# Mutating a minibinder against a Chryseobacterium protein

The target was a chalcone isomerase domain-containing protein from Chryseobacterium, possibly just one domain of it. Its binding site combined a stretch of strands and loops with nearby helices. The binder was a 63-residue minibinder that faced this site with its second and third helices and its C-terminal tail.

Target sequence: MKNVFMLALIFCASFCFAQKEDLKKTIKEESIGGSLDFTKTIEEKYSSAPFIRFGDILYNKKDFAILFWGAKVKHLGIESLDEAIKLWEEIHKKKLTKSENKALKTGFETKFE

Starting binder: SDSYRREVISTLKELLDNGEIEKAYEFLYELLDDKGVSPETKRELQRIFLRWYYENYGEEFVV

The predicted pose of the binder on its target:
């Protein structure tokens, strides 16, 4: 009984780690040109607007696509803002500007119901 | 300081009045991230940009 319980705990921990790495791999694969790239959708939906109001803050369309990405990766299970930032900068091979960082943070931290 | 507050507010208004909208946007976000800028000043800067937007585009692009 005790050995079976310990094996189950080890298996569960290994499975959770593998699921986290699979999640990050999926996000990396889908963020540019895939299902997590919201650039085209935002440009099409707001074709006549230079800015989109979210709350009391205005975002340009590029930054609003990053806001939506932040919300989606939070929903998918990325656990911290720091992790989301590192992942975004790895995918896009650049540092976030001040406006991009604010957009990502806002999307990640907003509770969507 | 009050003079710095007045200076950054005046600069944002000038950029918007001159049609330098991308520069105004970048300037706003630099100041929003600046720990030396009071929360009150940050709120005023956001309000200025939002008012400018409504005066030029109306409310049709609220999400």
């Amino acid at each position: 009984m005790k050995n079976v319980f310990m094996l189950a705990l080890i298996f569960c921990a290994s499975f959770c780690f593998a699921q986290k790495e699979d999640l990050k791999k999926t996000i990396k694969e889908e963020s540019i040109g895939g299902s997590l790239d919201f650039t085209k959708t935002i440009e099409e939906k707001y074709s006549s607007a230079p800015f989109i109001r979210f709350g009391d803050i205005l975002y340009n369309k590029k930054d609003f696509a990053i806001l939506f990405w932040g919300a989606k990766v939070k929903h998918l299970g990325i656990e911290s803002l720091d992790e989301a930032i590192k992942l975004w900068e790895e995918i896009h091979k650049k540092k976030l500007t001040k406006s991009e960082n604010k957009a990502l943070k806002t999307g990640f931290e907003t509770k969507f119901e | 300081s009050d003079s710095y507050r007045r200076e950054v507010i005046s600069t944002l208004k000038e950029l918007l009045d001159n049609g330098e909208i991308e520069k105004a946007y970048e300037f706003l976000y630099e100041l929003l991230d600046d720990k030396g800028v009071s929360p009150e000043t940050k709120r005023e800067l956001q309000r200025i940009f939002l008012r400018w937007y409504y005066e030029n585009y109306g409310e049709e692009f609220v999400v």

All structures and effects described here came from computation, and none was measured in an experiment. Each mutant was made from the best design so far and compared with it.

## The tail and the third helix

After L31K and E60P, the binder showed a large gain in predicted affinity. Position 31, on the second helix, made no lasting contact with the target as either residue. In the tail, E60 had also been disengaged, whereas proline lay against target R53 and L58. Binder Y53 lost a hydrogen bond to the backbone of target F51. Proline may have stiffened the tail while adding nonpolar contact, though the two mutations were never separated. Both were carried forward.

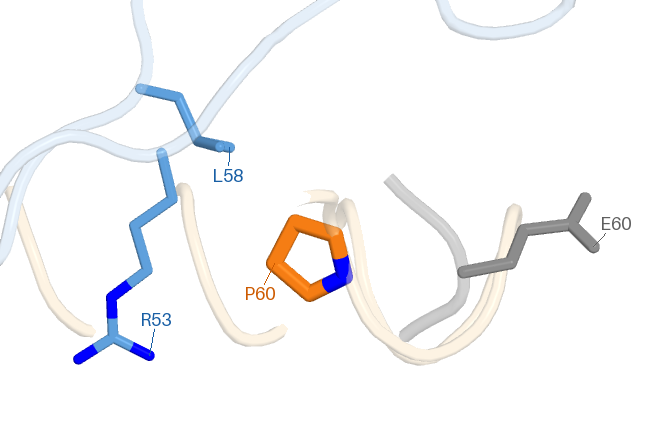
E60P is shown by target R53 and L58, with the old binder laid onto the new pose, the old side chain gray, the new one orange and target residues blue. Throughout, dashed lines are the polar contacts of just the one model drawn; only those that persist from model to model count as bonds in the text.

The next mutant combined P60Y and V62E in the tail, and was predicted to bind much more weakly. Tyrosine lost proline's contacts with target R53 and L58. V62 had rested against R53, but glutamate only grazed it and target Y46, despite a charge that might have suited arginine. Either change could have loosened the tail, and both were dropped.

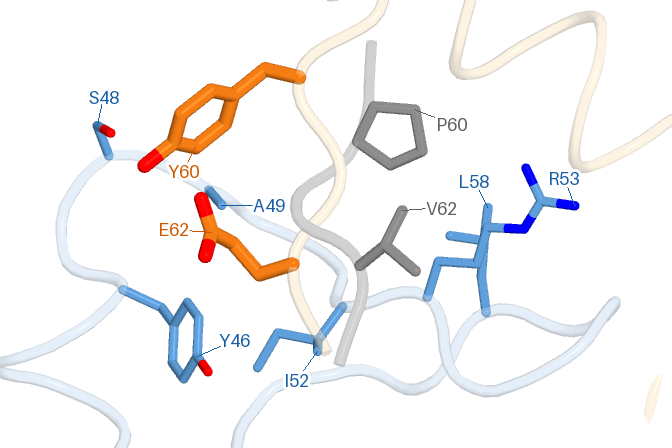
P60Y and V62E are shown with target Y46, I52, R53 and L58.

In the models, L50H appeared to compromise binding. Leucine, on the third helix, had touched target R53 and L58. Histidine kept L58 and hydrogen-bonded to the backbone of target D56, while binder E26 gained a bond to target S99. The new bonds perhaps failed to repay the cost of placing a polar ring against a leucine. L50 stayed.

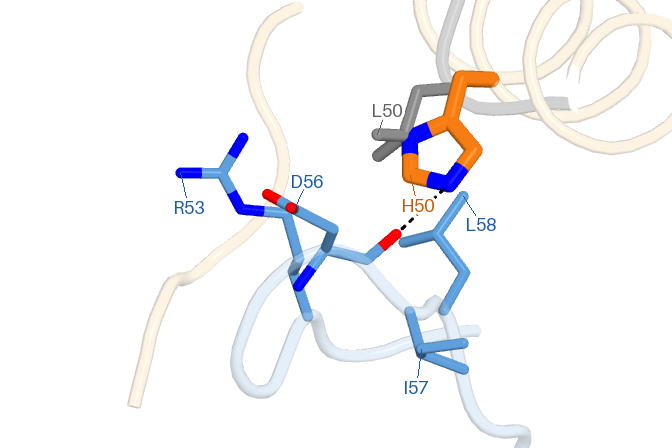
L50H is shown with target R53, D56, I57 and L58.

## The face of the second helix

The bottom line on Y25H with P60W was far poorer predicted binding. Binder Y25 had nestled among target F51, Y59, N60, D63 and S99, hydrogen-bonding to D63 and the N60 backbone. The mutant could not be placed reliably, so its contacts were unknown. It altered both this tyrosine and the tail proline, leaving the cause open, and was discarded.

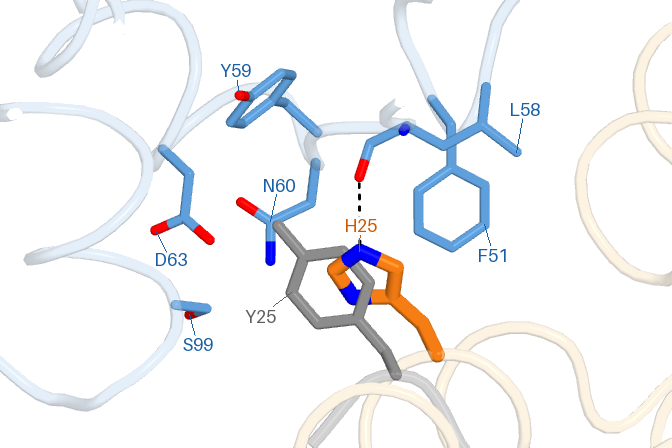
Y25H is shown with target F51, Y59, N60, D63 and S99.

Predicted affinity for Y25W alone fell sharply. Again, no trustworthy binding arrangement emerged. Tryptophan is aromatic but bulkier than tyrosine and has no hydroxyl, so it probably could not reproduce the same fit and hydrogen bonds.

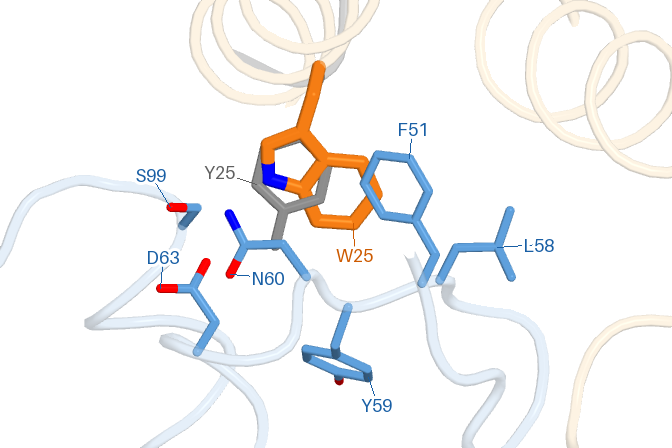
Y25W is shown among target F51, Y59, N60, D63 and S99.

With Y25F, modelled binding weakened greatly. Phenylalanine still touched target F51, N60 and S99, but both hydrogen bonds disappeared, along with the contacts to Y59 and D63. Binder Y29 also lost touch with target Y59. Since this mutation removed only the hydroxyl, that group seemed to anchor the ring, consistent with the other replacements here. Y25 was retained.

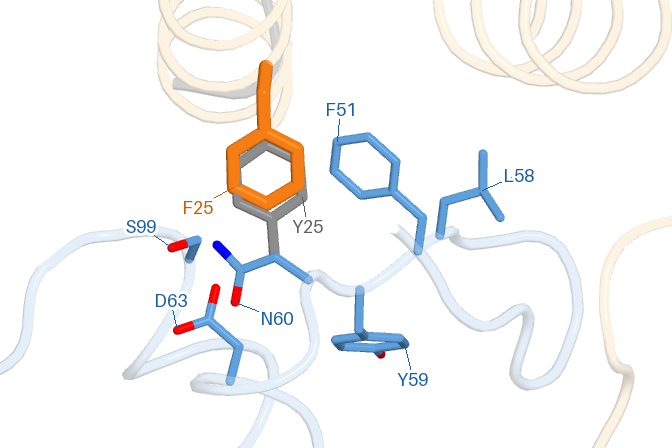
Y25F is shown beside target F51, Y59, N60, D63 and S99.

After Y29H and E30K, the binder showed a large loss in predicted affinity. One helical turn beyond Y25, Y29 had reached target I57, Y59, K98, S99 and K102 and hydrogen-bonded to the L58 backbone, while E30 skimmed K98. The mutant's placement was too uncertain to read contacts from. A smaller, polar ring or a positive charge near the target's lysines could each have hurt, and neither was kept.

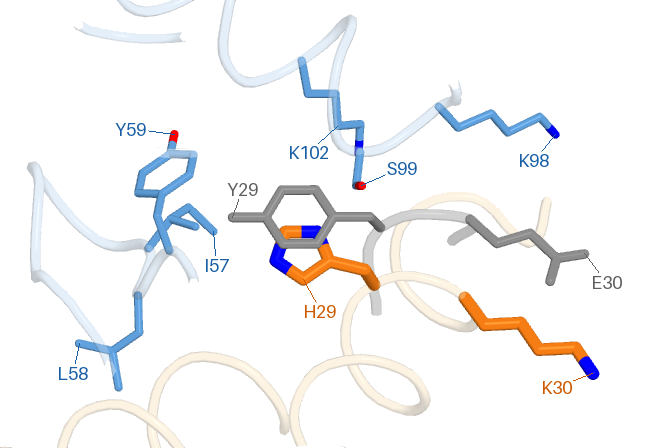
Y29H and E30K are shown with target I57, Y59, K98, S99 and K102.

The single mutant Y29M was predicted to bind more strongly. Methionine gave up the L58 hydrogen bond and the K98 contact, but kept target I57, Y59, S99 and K102. Binder E22 and E26 gained hydrogen bonds to target N60 and S99, respectively, and binder E30 settled against K98 as D33 lost its salt bridge there. A flexible, nonpolar chain may have let the helix seat better. Y29M joined the best design so far.

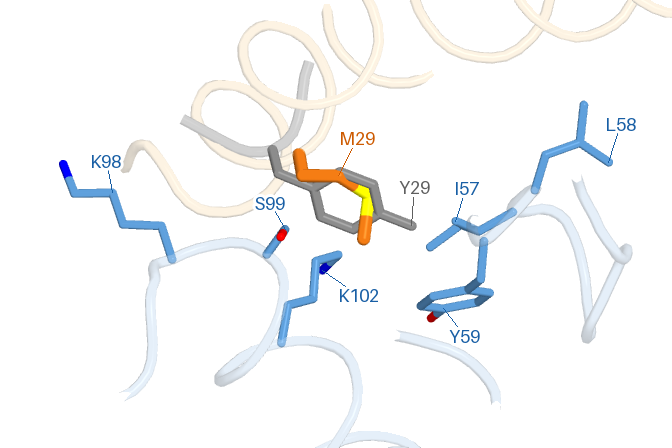
Y29M is shown with target I57, L58, Y59, K98, S99 and K102.

M29L together with F61M appeared to reduce computed affinity. Branched leucine kept target Y59, S99 and K102 but no longer reached I57. In the tail, methionine preserved F61's contact with target Y46 and its backbone hydrogen bond to R53, but lost A49. Either gap might have explained the decline, and the pair was set aside.

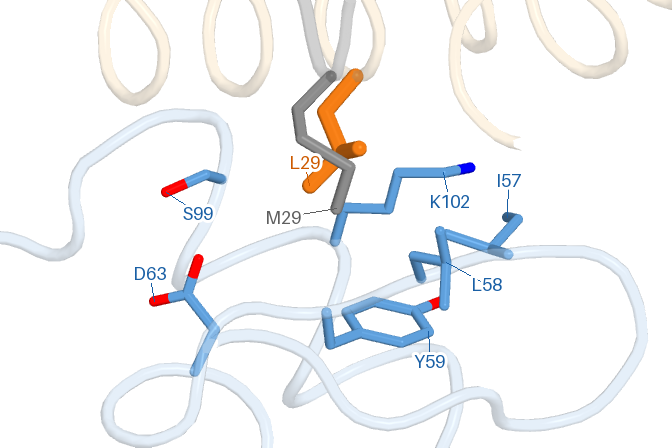
M29L is shown with target I57, Y59, S99 and K102.

## Along the target's strands and loops

For Q46I, the verdict was much poorer predicted binding. Glutamine, on the binder's third helix, had hydrogen-bonded to the backbone of target D56, and the mutant yielded no dependable model of the complex. Isoleucine's side chain cannot make that bond, which suggested that this spot needed a polar partner. Q46 remained.

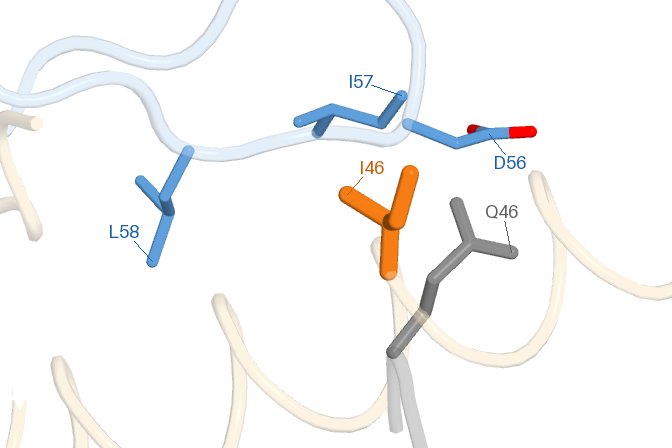
Q46I is shown by target D56, I57 and L58, with the variant laid onto the earlier design's pose.

Predicted affinity for L50I stayed about the same. Isoleucine kept the contact with target L58 and lost the one with R53. Histidine had also lost R53 but fared worse, so nonpolar character beside L58 seemed to matter more than reaching the arginine. With no clear gain, leucine was kept.

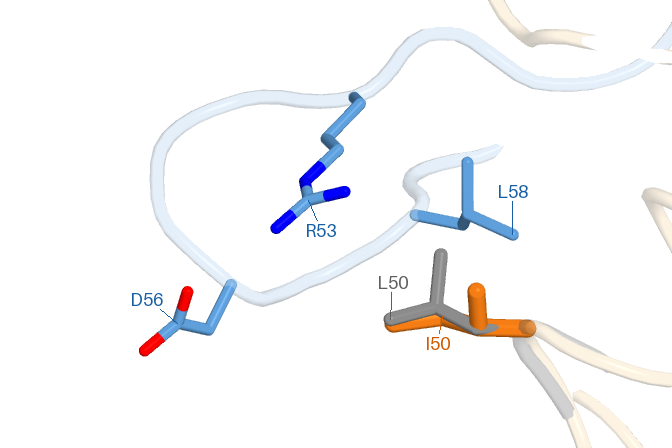
L50I is shown with target R53, D56 and L58.

With E26D and V63N, modelled binding weakened sharply. On the second helix, E26 had hydrogen-bonded to target S99 despite lying near the like-charged D63, and the shorter aspartate scarcely reached the serine. At the tail's tip, asparagine lost valine's contact with target I52, kept F64 and the backbone bond to R53, and added a hydrogen bond to Y46. The shorter reach or the polar tip could have been responsible, and both mutations were dropped.

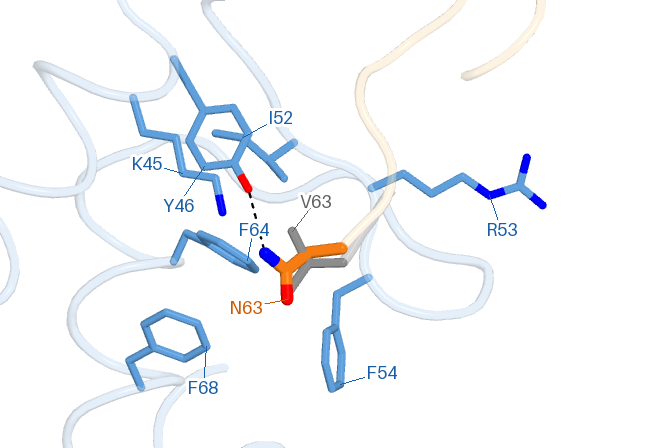
V63N is shown with target Y46, I52, R53 and F64.

After E59K, predicted affinity was on a par with the best design so far. Neither side chain at this tail position engaged the target consistently, which probably explained why reversing the charge mattered so little. Binder V63 picked up a contact with target F54, but the mutation was not adopted.

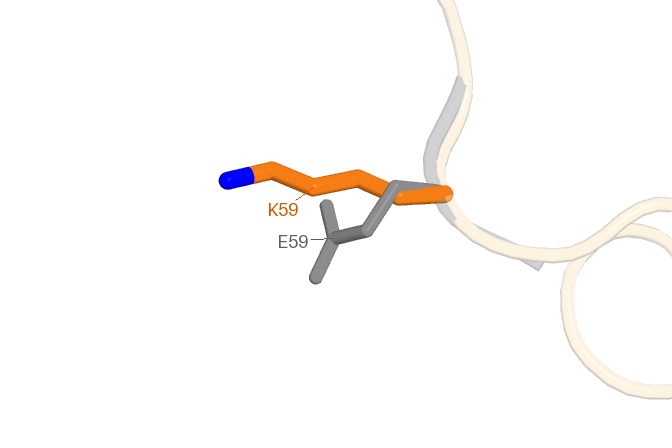
E59K is shown with no target residue near enough to draw.

## Around target F51 and R53

A mutant carrying I21L and V62Q was predicted to bind more weakly. I21, on the second helix, had leaned on target F51, which leucine only brushed. Glutamine kept valine's contact with target R53 and added a hydrogen bond to it. Looser packing at F51 was a plausible cause, although the pairing left this unresolved. Neither change was retained.

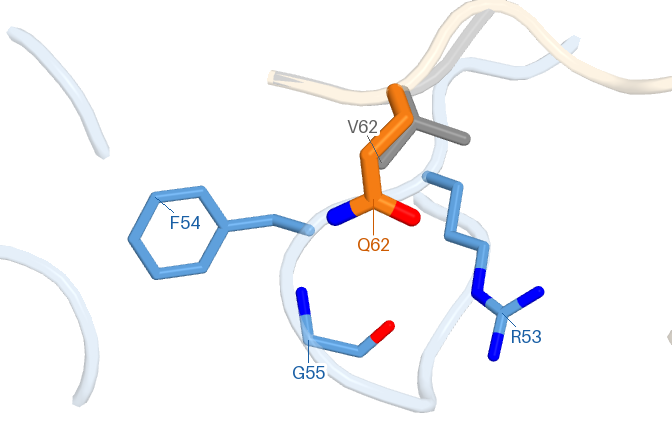
V62Q is shown with target R53, F54 and G55.

In the models, F61P appeared to be neutral. Proline preserved the contacts with target Y46 and A49 and the backbone bond to R53, and also touched I52. An aromatic ring therefore seemed dispensable at this point in the tail. The best design so far kept F61.

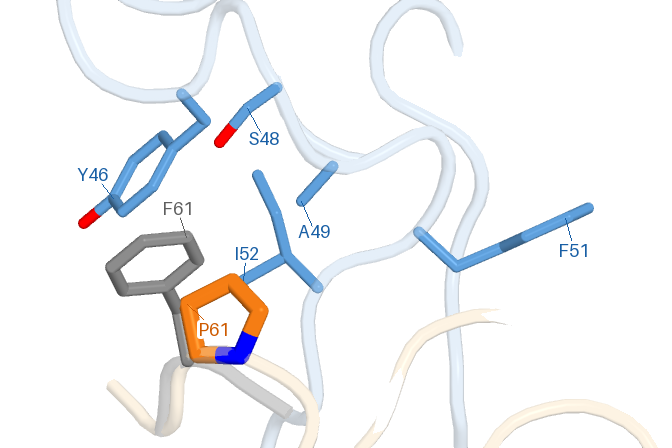
F61P is shown with target Y46, A49 and I52.

S3E and I21K together left predicted binding essentially unaffected. Position 3, on the first helix, stayed clear of the target. Lysine maintained isoleucine's contact with target F51 and added P50, presumably through its long hydrocarbon stem. Binder E22 also met F51, while E30 and D33 lost packing against target K98 and K102, respectively. The gains and losses may have cancelled, and the pair was not carried forward.

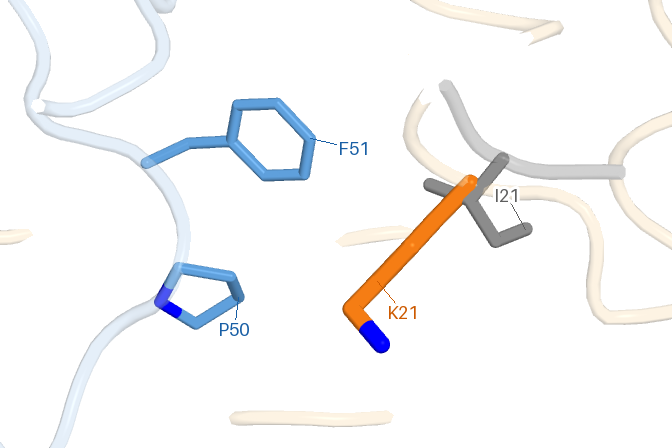
I21K is shown with target P50 and F51.

Predicted affinity for W52M dropped steeply. Tryptophan, on the third helix, had pressed against target F51, whereas methionine made no persistent target contact. Binder I21 lost F51 too, E22 lost its bond to target N60, and L32 lost target I57. New contacts from binder Q46, L50 and Y54 did not compensate. The large ring probably supported the seating of both helices, and W52 stayed.

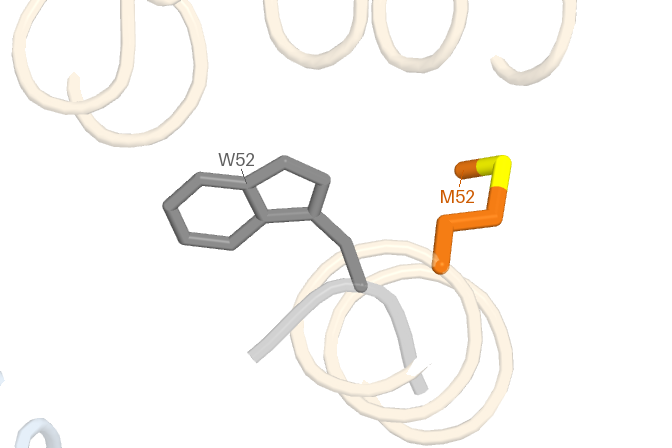
W52M is shown with the old binder laid onto the new pose and no target residue near enough to draw.

With V63A, modelled binding held steady. Alanine lost target I52 but kept F64 and the backbone bond to R53. Asparagine had lost I52 as well, so that loss alone seemed unlikely to explain the earlier E26D and V63N result. Valine was retained.

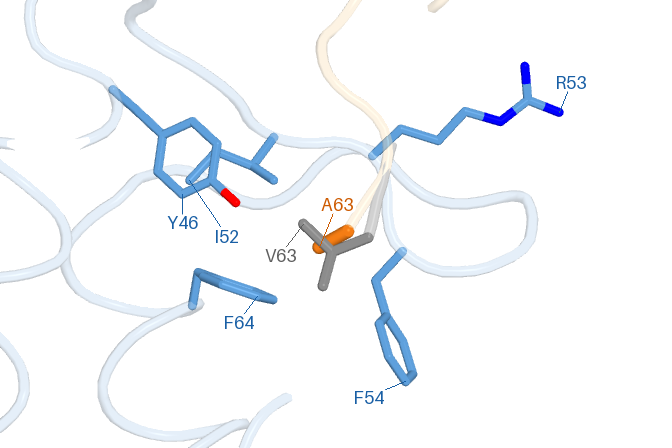
V63A is shown with target Y46, I52, R53, F54 and F64.

## What this target wants from a binder

The best design overall carried L31K, E60P and Y29M. It was predicted to bind far more strongly than the starting binder, and its interface was modelled with confidence.

Final binder: SDSYRREVISTLKELLDNGEIEKAYEFLMEKLDDKGVSPETKRELQRIFLRWYYENYGEPFVV

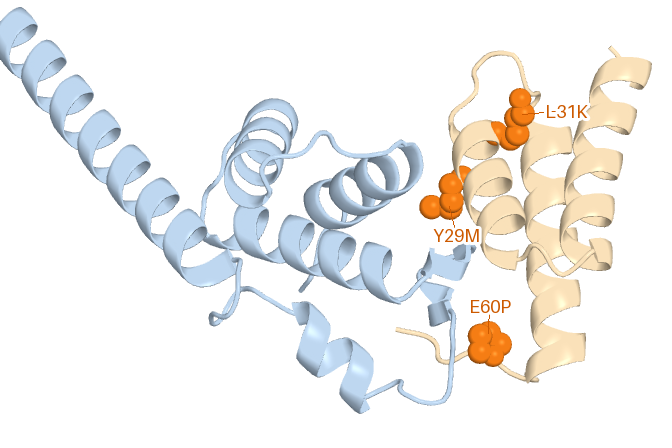
The final complex is shown with the target pale blue, the binder pale orange and side chains that differ from the start as orange spheres.

The predictions favored three anchors on the binder: tyrosine at 25, hydrogen-bonding to target D63 and the N60 backbone; glutamine at 46, bonding to the D56 backbone; and tryptophan at 52, against target F51. They also favored flexible methionine at 29, spanning target I57 and Y59, and leucine or isoleucine at 50, beside target L58.

The preferred tail ran along target R53, with backbone bonds from binder positions 61 and 63. It had proline at 60, though that residue was only ever changed alongside another. Proline at 61, alanine at 63 and a charge reversal at 59 were each tolerated.

The clearest changes to avoid, on these predictions, were removing the hydroxyl at 25, putting a nonpolar residue at 46, shrinking the ring at 52 and placing a polar ring at 50. An added hydrogen bond was no guarantee of progress, since several mutants gained one and were still predicted to bind more weakly.